The binder covered a patch of a bacterial molybdenum-binding protein made up of a glycine-rich loop, the strands beside it and part of a helix. The binder was an antibody Fv, numbered here sequentially along each chain. Every structure and outcome below reflects a computed prediction, with nothing measured at the bench.

Target sequence: MKHGARNDIPAEVIEIKRGGVMAQVTVRLKGTDYRMSSVMTLDSLSELELKEGSEVHVLAKAVNVLLVKP

Starting design: VH: EVQLVQSGAEVKKPGASVKVSCKASGYTFTIDVYHWVRQAPGQGLEWIGGISSSMGLAIYRRKFQGRVTMTADTSTSTVYMELSSLRSEDTAVYYCARWEGYALQYWGQGTLVTVSS VL: DVQVTQSPSSLSASVGDRVTITCRSSQSVDDDNPYSSISWYLHKPGKAPQLLIYEISNRASGVPDRFSGSGSGTDFTLTISSLQPEDFATYYCMQDGSKTLTFGQGTKVEIK

Structure prediction before any mutation:
């Protein structure tokens, strides 16, 4: 089993909010109601050609996944 | 509504550094991008840079690259701007401003930084 | 590197006058740069800047309807239909949506 598949989640862009020189992109994880957000430069947004409805994959490094027990 | 309260006035010598704080209060659920803008005496508004306080991405105007650092402390809802290697030309009122929706909606009261020998 | 130029640099006017301030950008808004827009700010000495207009033509909350914004492409206008005593200030346009936020040089509106 490849470890990349565990931190590689298909998603759909549902919202793009601008911050002047950067943007926050919110996605819905496929098959769920969960949402995640990413912040990026406007150059990155343009290069990815993202818009609402775009199909994307959320890639996350393991060190950035924080687990907390209630 | 968001309120931004900045740290007090500073007097510095050339070559020193200054760190200005901007504490946010009030509820908001939009993007958390904060921008720093200054106005030197007799001059217009000048953008320095911006930071996403929750994610730490900072973008600086090229003129300030290498001399400015923007940071955030999410536990205290505070953003900071540090400007190093100060010169007399850096004498200005420094404002923090929060992006809301489509523009710089919320502004701090400003912090006067005076650089003199 | 976006450049934004305001005109005029200053003007003298009387209460009740119609005032027009223009803003020209070196980079088009809305056609070639879909993430970019223009906002307008009022600034008085000793006070924080105040947002007046966002996204070219929308008044911010609490801004009187004598303020209006218009324009497209590279040319934008702030109009004050009937100048009031509290409107004597410096006005700035700002272009967002690139690598920088770029303010115009400002237009000082003074009492004649």
């Amino acid at each position: 089993m490849k470890h990349g598949a565990r931190n590689d989640i298909p998603a759909e862009v549902i919202e793009i909010k601008r911050g002047g020189v950067m943007a926050q992109v919110t996605v819905r994880l496929k098959g769920t109601d969960y949402r995640m957000s990413s912040v990026m430069t406007l150059d990155s947004l343009s290069e990815l050609e993202l818009k609402e409805g775009s199909e994307v994959h959320v890639l996350a490094k393991a060190v950035n996944v924080l687990l907390v027990k209630p | 509504e968001v309120q931004l309260v900045q740290s007090g006035a500073e007097v510095k010598k050339p070559g020193a550094s200054v760190k200005v704080s901007c504490k946010a209060s009030g509820y908001t659920f939009t993007i958390d991008v904060y921008h720093w803008v200054r106005q030197a005496p007799g001059q217009g508004l000048e953008w320095i840079g911006g930071i996403s306080s929750s994610m730490g991405l900072a973008i600086y105007r090229r003129k300030f690259q290498g001399r400015v650092t923007m940071t955030a402390d999410t536990s205290t809802s505070t953003v900071y701007m540090e400007l190093s290697s100060l010169r007399s030309e850096d004498t200005a009122v420094y404002y923090c401003a929060r992006w809301e929706g489509y523009a710089l909606q919320y502004w701090g009261q400003g912090t006067l930084v005076t650089v003199s020998s | 590197d976006v450049q934004v130029t305001q005109s005029p640099s200053s003007l003298s006017a009387s209460v009740g006058d119609r005032v027009t301030i223009t803003c020209r950008s070196s980079q088009s808004v809305d056609d070639d740069n879909p993430y970019s827009s223009i906002s307008w700010y009022l600034h008085k000495p000793g006070k924080a800047p105040q947002l007046l207009i966002y996204e070219i033509s929308n008044r911010a909350s609490g801004v009187p309807d004598r303020f209006s914004g218009s324009g497209s492409g590279t040319d934008f206008t702030l109009t004050i239909s009937s100048l009031q005593p509290e409107d004597f200030a410096t006005y700035y346009c700002m272009q967002d949506g690139s690598k920088t936020l770029t303010f115009g040089q400002g237009t000082k509106v003074e009492i004649k």

In the starting model, heavy-chain V33, H35, W47, I59 and W99 joined CDR-L3 around target R18 to M22. CDR-H2 lay against the target strand bearing V39, while light-chain Y35 and K99 reached the helix.

## Variant 1

With heavy-chain M55D + light-chain D96V in place, predicted binding stayed about level. Heavy-chain D55 kept methionine's contact with target V39 but lost S37, and light-chain V96 met target G20 as the aspartate had. Light-chain G97 lost its backbone hydrogen bond to target G20, while light-chain S98 gained a hydrogen bond to target D43, possibly in compensation. The starting design remained the running best.

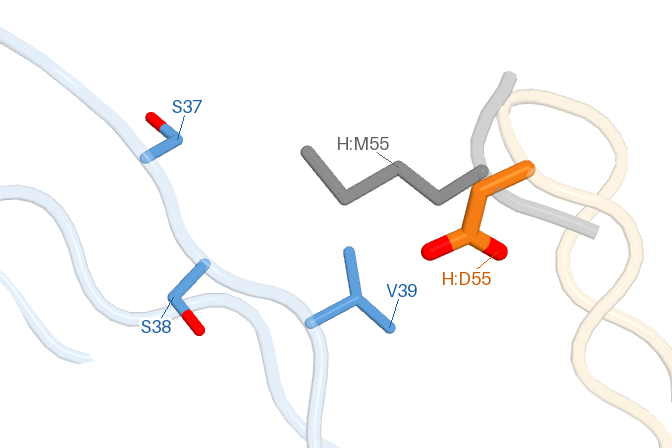
Heavy-chain M55D beside target S37, S38 and V39, with the old side chain gray, the new one orange and target residues blue. In every panel, a dashed line is a polar contact in that particular model; a bond that most other predictions lack is treated as absent in the text.

## Variant 2

The binder with heavy-chain V33D + light-chain L101M was predicted to underperform the running best. The valine had rested against target G19 and M22, and the leucine against G20 and V21. No reliable pose emerged, though a charge beside these nonpolar groups was a plausible liability.

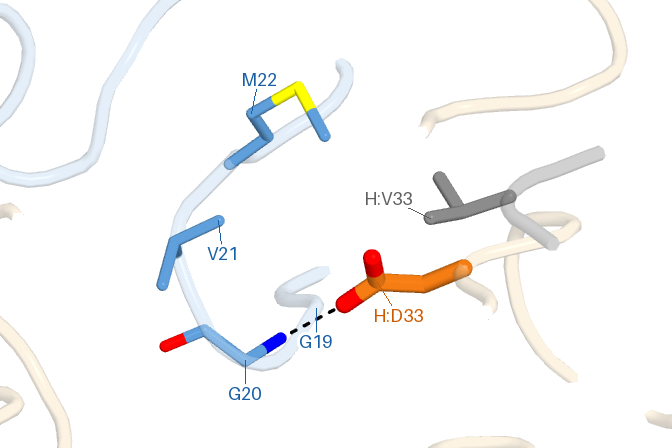
Heavy-chain V33D near target G19 to M22.

## Variant 3

Between the running best and heavy-chain W99S + G101T, the better predicted binder was the running best. The tryptophan had covered target R18, G19 and G20 and hydrogen-bonded to the R18 backbone, whereas the glycine had only grazed R18. The variant could not be placed with confidence, but serine was probably too small to cover the loop.

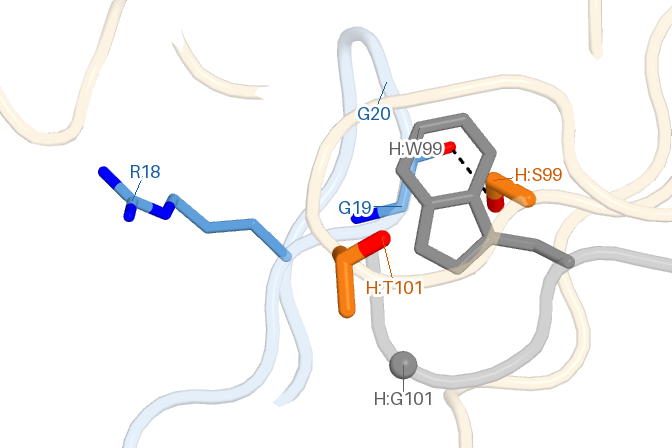
Heavy-chain W99S + G101T with target R18, G19 and G20.

## Variant 4

In modelled binding, heavy-chain S52E + light-chain D96I was neither a clear gain nor a clear loss. Glutamate touched target V39 as serine had, while isoleucine barely reached target G20, which the aspartate had contacted. Light-chain L101 also left that glycine, and CDR-L3 again traded its hydrogen bond with target G20 for one with D43.

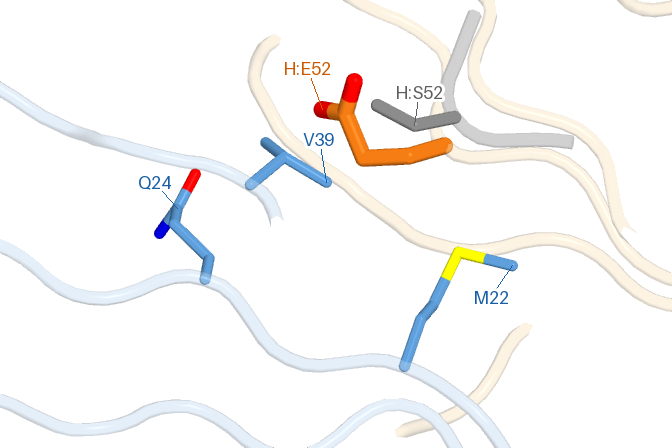
Heavy-chain S52E beside target M22, Q24 and V39.

## Variant 5

With heavy-chain W99S + light-chain L101T, predicted binding fell sharply. Both original side chains had lain against the target loop, tryptophan along R18 to G20 and leucine at G20 and V21. The new pose was uncertain, but shrinking both to small polar residues may have left the loop poorly enclosed.

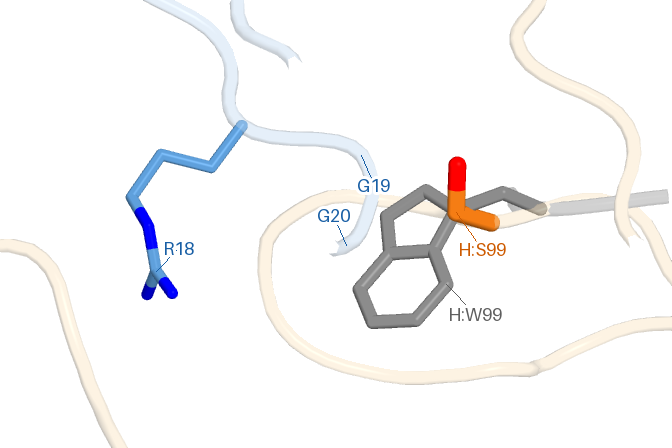
Heavy-chain W99S with target R18, G19 and G20.

## Variant 6

The binder carrying heavy-chain L57D + I59Y was expected to bind less well than the running best. Leucine had contacted target M22, V39 and M40, and isoleucine V21 and M22. The prediction gave no dependable pose. This hydrophobic patch may have disfavored aspartate, or tyrosine may have crowded it.

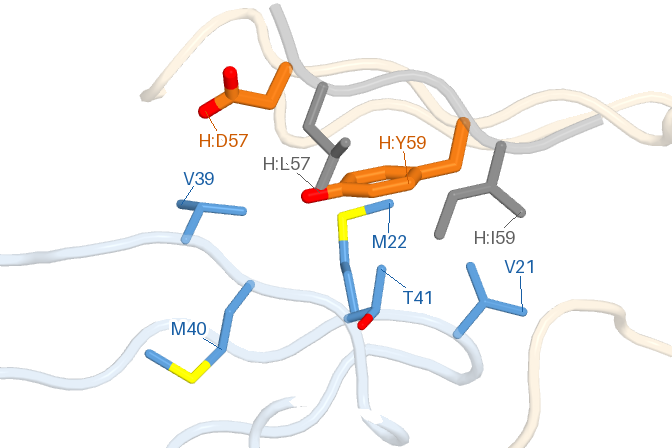
Heavy-chain L57D + I59Y near target V21, M22, V39 and M40.

## Variant 7

Of the running best and heavy-chain I31D + V33Y, the better predicted binder was the variant. Heavy-chain D31 exchanged isoleucine's contact with target Q24 for a salt bridge to K17. Heavy-chain Y33 kept valine's contacts with target G19 and M22, reached R18 and A23, and hydrogen-bonded to K17 and Q24. Either the charge pairing or the wider coverage could explain the gain, and both substitutions were carried forward.

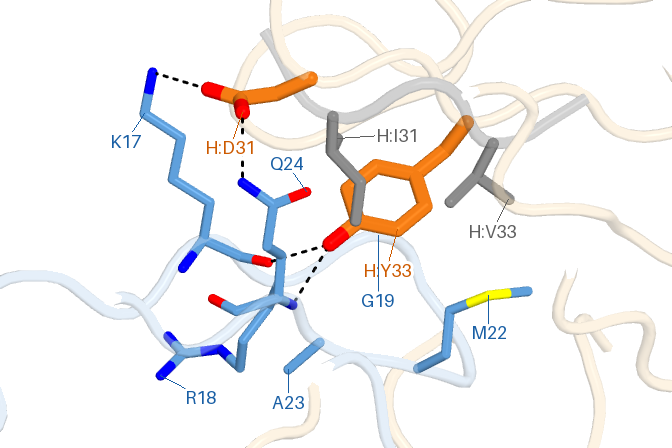
Heavy-chain I31D + V33Y among target K17, R18, G19, M22, A23 and Q24.

## Variant 8

For predicted binding, heavy-chain L57I + light-chain G97P was a step backward. Isoleucine kept target V39 but lost leucine's contacts with M22 and M40, and heavy-chain M55 slipped off target S37 and S38. With proline in place, glycine's backbone hydrogen bond to target G20 disappeared. New contacts from light-chain Y35 and S98 to the helix apparently did not make up the difference.

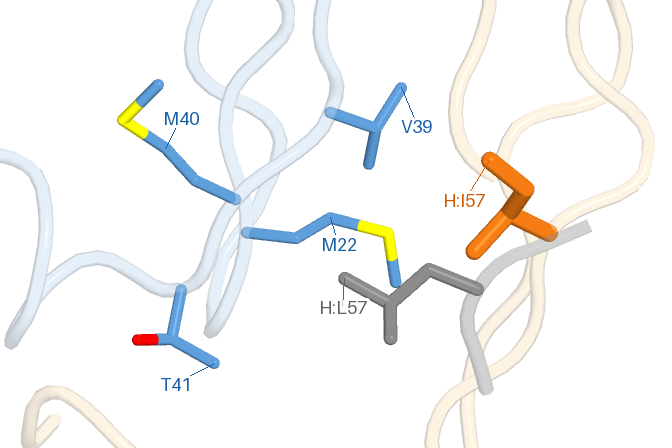
Heavy-chain L57I beside target M22, V39, M40 and T41.

## Variant 9

Once heavy-chain W99S + light-chain D96N was introduced, computed binding dropped steeply. Tryptophan had covered target G19 and G20 and bonded to the R18 backbone, while aspartate had touched G20. No trustworthy pose resulted. Other replacements of light-chain D96 had been tolerated, making the missing ring the likelier cause.

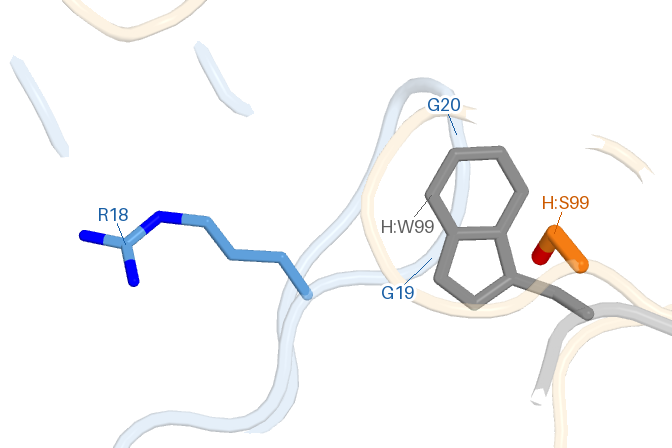
Heavy-chain W99S near target R18, G19 and G20.

## Variant 10

The binder with heavy-chain H35N + light-chain Y35H fell short of the running best in the prediction. Heavy-chain N35 lost histidine's hydrogen bond to the target G19 backbone and made no stable contact. Light-chain H35 only brushed target R18, where tyrosine had spanned R18, L45 and S46. Both replacements seemed to lack the necessary reach.

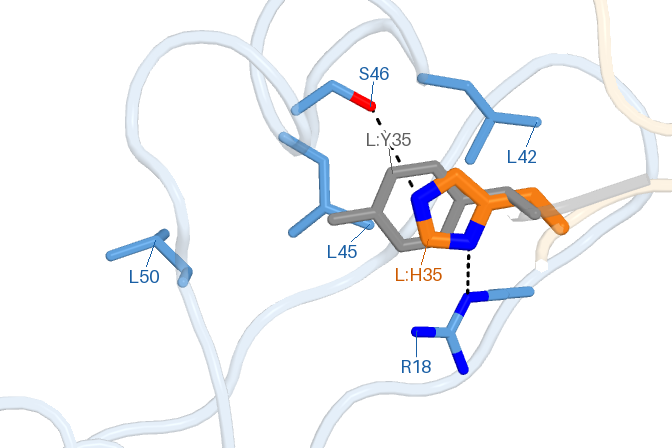
Light-chain Y35H with target R18, L42, L45 and S46.

## Variant 11

Between the running best and heavy-chain S54I + I59V, neither was clearly the better predicted binder. Serine had barely met target Q24, and the isoleucine replacing it found no steady partner. Heavy-chain V59 lost target T41 but retained V21 and M22, suggesting that a smaller aliphatic side chain sufficed. Neither substitution was kept.

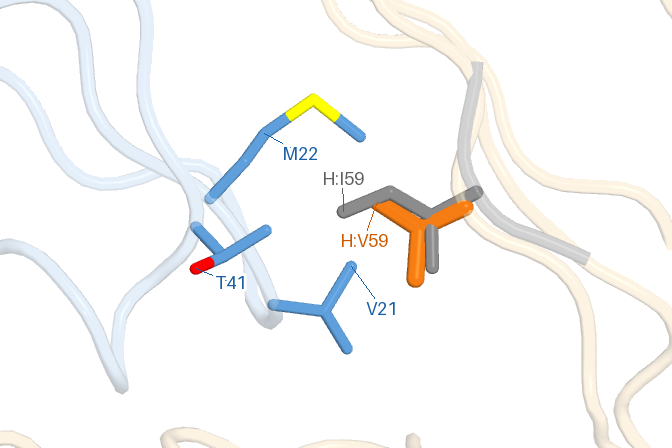
Heavy-chain I59V beside target V21, M22 and T41.

## Variant 12

In predicted binding, heavy-chain S52H + M55Y was an improvement over the running best. Where serine had skimmed target M22 and V39, histidine settled against Q24 and V39 and hydrogen-bonded to Q24. Tyrosine kept methionine's contacts with target S37 and V39 but not S38. The new hydrogen bond may have helped, although the substitutions were not tested apart. Both were carried forward.

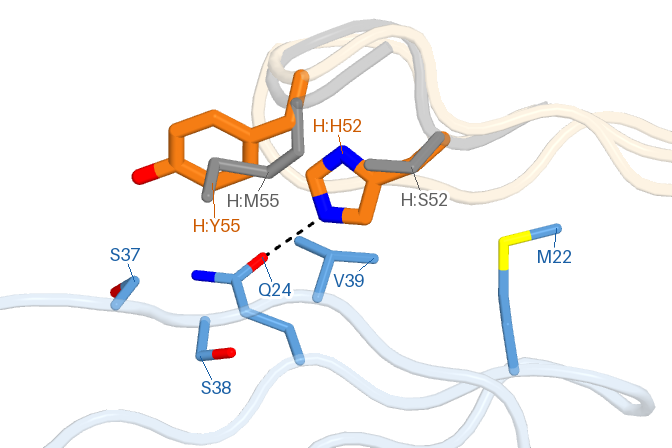
Heavy-chain S52H + M55Y among target M22, Q24, S37, S38 and V39.

## Variant 13

With heavy-chain Y33W + W99T in place, modelled binding fell a long way. The pair removed the tyrosine that bonded to target K17 and Q24 and the tryptophan covering G19 and G20. The pose was unresolved, but an indole at heavy-chain position 33 evidently did not make up for these losses.

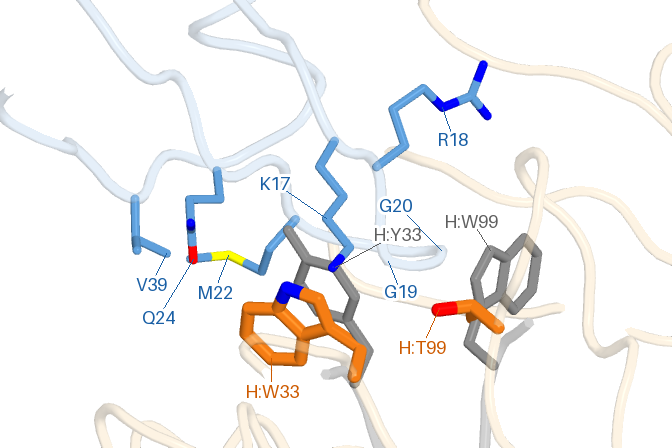
Heavy-chain Y33W + W99T near target K17 to G20, M22 and Q24.

## Variant 14

The binder with heavy-chain Y33V + light-chain G97D was predicted to outbind the running best. Restoring valine gave up tyrosine's hydrogen bonds and left contact with only target G19 and M22. Aspartate lost glycine's backbone bond to target G20 and merely grazed V21 and L42. Heavy-chain W99 also lost its hydrogen bond, and light-chain L101 its contact with target G20. In return, heavy-chain H35 reached target G20, and light-chain Y35 and S98 reached target L42. These contacts did not readily explain the gain. Both substitutions were carried forward.

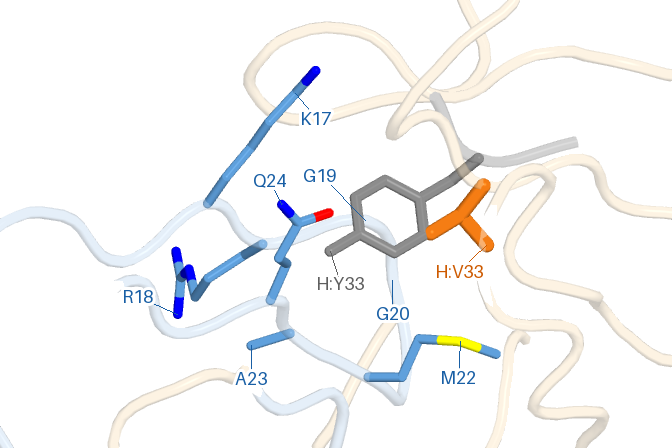
Heavy-chain Y33V with target K17 to G20 and M22 to Q24.

## Variant 15

Of the running best and heavy-chain V33Q + W99Q, the running best was by far the better predicted binder. Valine and tryptophan had together covered target G19, G20 and M22. No convincing pose was found, and flexible, polar glutamines probably made poor substitutes for that nonpolar surface.

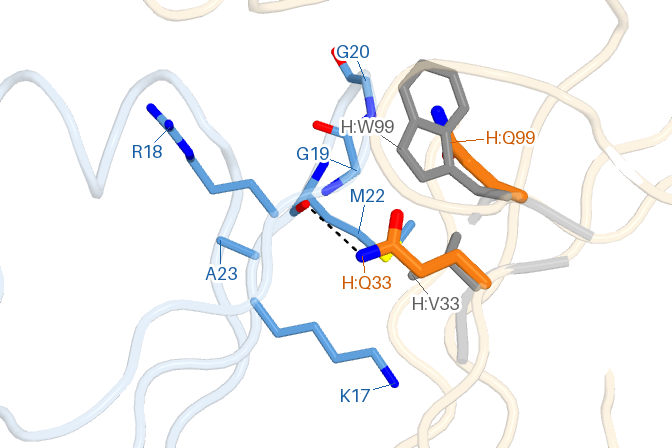
Heavy-chain V33Q + W99Q beside target K17 to G20, M22 and A23.

## Variant 16

In computed binding, heavy-chain H52M + light-chain K99R was a large step backward. Methionine added contacts with target M22 and A23 but lost histidine's hydrogen bond to Q24, and heavy-chain Y55 left target S37. Arginine preserved lysine's salt bridge to target D43. The lost hydrogen bond offered one explanation, though a cost from arginine could not be excluded.

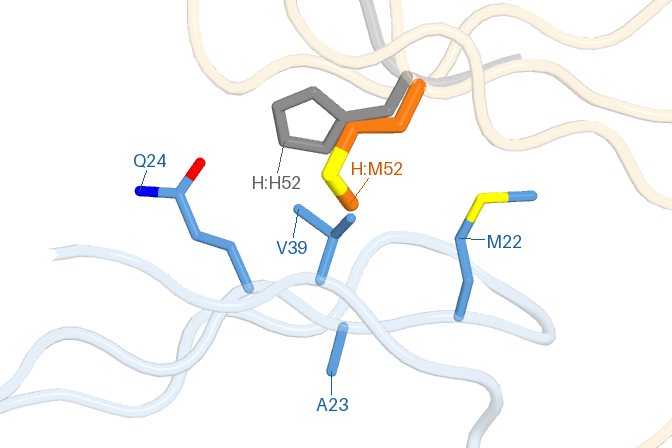
Heavy-chain H52M near target M22, A23, Q24 and V39.

## Variant 17

With heavy-chain W99V + light-chain K99R, predicted binding declined sharply. Valine touched target G19 but, unlike tryptophan, missed G20. Arginine again held the salt bridge to target D43, although light-chain S98 lost its hydrogen bond there. New interactions, including a salt bridge from light-chain E55 to target R18, did not compensate, suggesting that a small hydrophobic residue could not replace the ring.

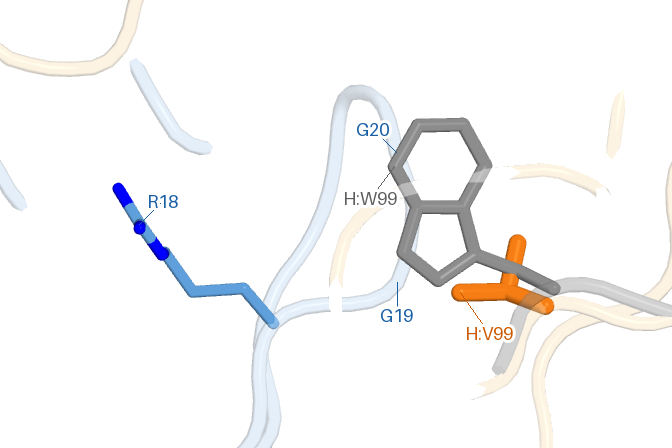
Heavy-chain W99V with target R18, G19 and G20.

## The final design and the target's preferences

Variant 14 was the best overall and was predicted to bind far better than the start, with a confidently modelled interface. It differed from the start by heavy-chain I31D + S52H + M55Y and light-chain G97D.

Final design: VH: EVQLVQSGAEVKKPGASVKVSCKASGYTFTDDVYHWVRQAPGQGLEWIGGIHSSYGLAIYRRKFQGRVTMTADTSTSTVYMELSSLRSEDTAVYYCARWEGYALQYWGQGTLVTVSS VL: DVQVTQSPSSLSASVGDRVTITCRSSQSVDDDNPYSSISWYLHKPGKAPQLLIYEISNRASGVPDRFSGSGSGTDFTLTISSLQPEDFATYYCMQDDSKTLTFGQGTKVEIK

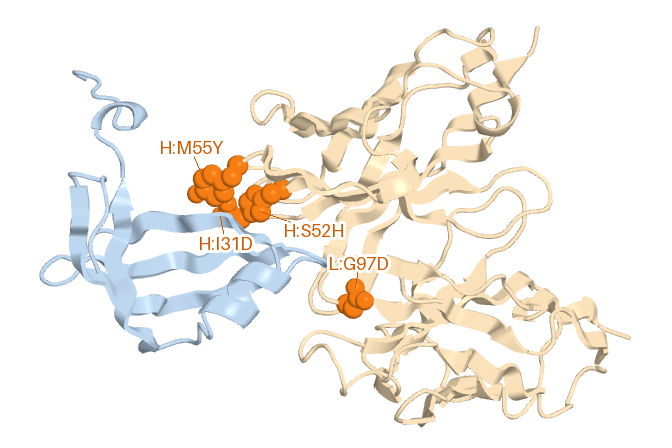
The final complex, with the target pale blue, the binder pale orange and side chains that differ from the start as orange spheres.

The predictions most consistently favored tryptophan at heavy-chain 99, probably because a broad, flat ring suits the exposed backbone of target G19 and G20. Every variant replacing it fared worse, although each carried a second substitution. Nearby, they favored heavy-chain H35 bonding to the target G19 backbone, and valine or tyrosine at heavy-chain 33. Over target V21, M22 and V39 they favored aliphatic residues, with leucine at heavy-chain 57 and isoleucine or valine at 59.

Around this core, the favored design placed acidic residues near target K17. In the final model heavy-chain D32 made that salt bridge, while heavy-chain D31 bonded through its backbone. Heavy-chain H52 offered a hydrogen-bonding ring to target Q24, with heavy-chain Y55 lying across the strands. At the helix, light-chain Y35 supplied aromatic contact, and light-chain S98 and K99 paired with target D43.

Judging from paired substitutions, the predictions argued against shrinking heavy-chain W99, heavy-chain H35 or light-chain Y35, against aspartate at heavy-chain 33 or 57, and against heavy-chain L57I + light-chain G97P. Heavy-chain H52M and light-chain K99R also warranted caution, having appeared only in variants predicted to bind much more weakly.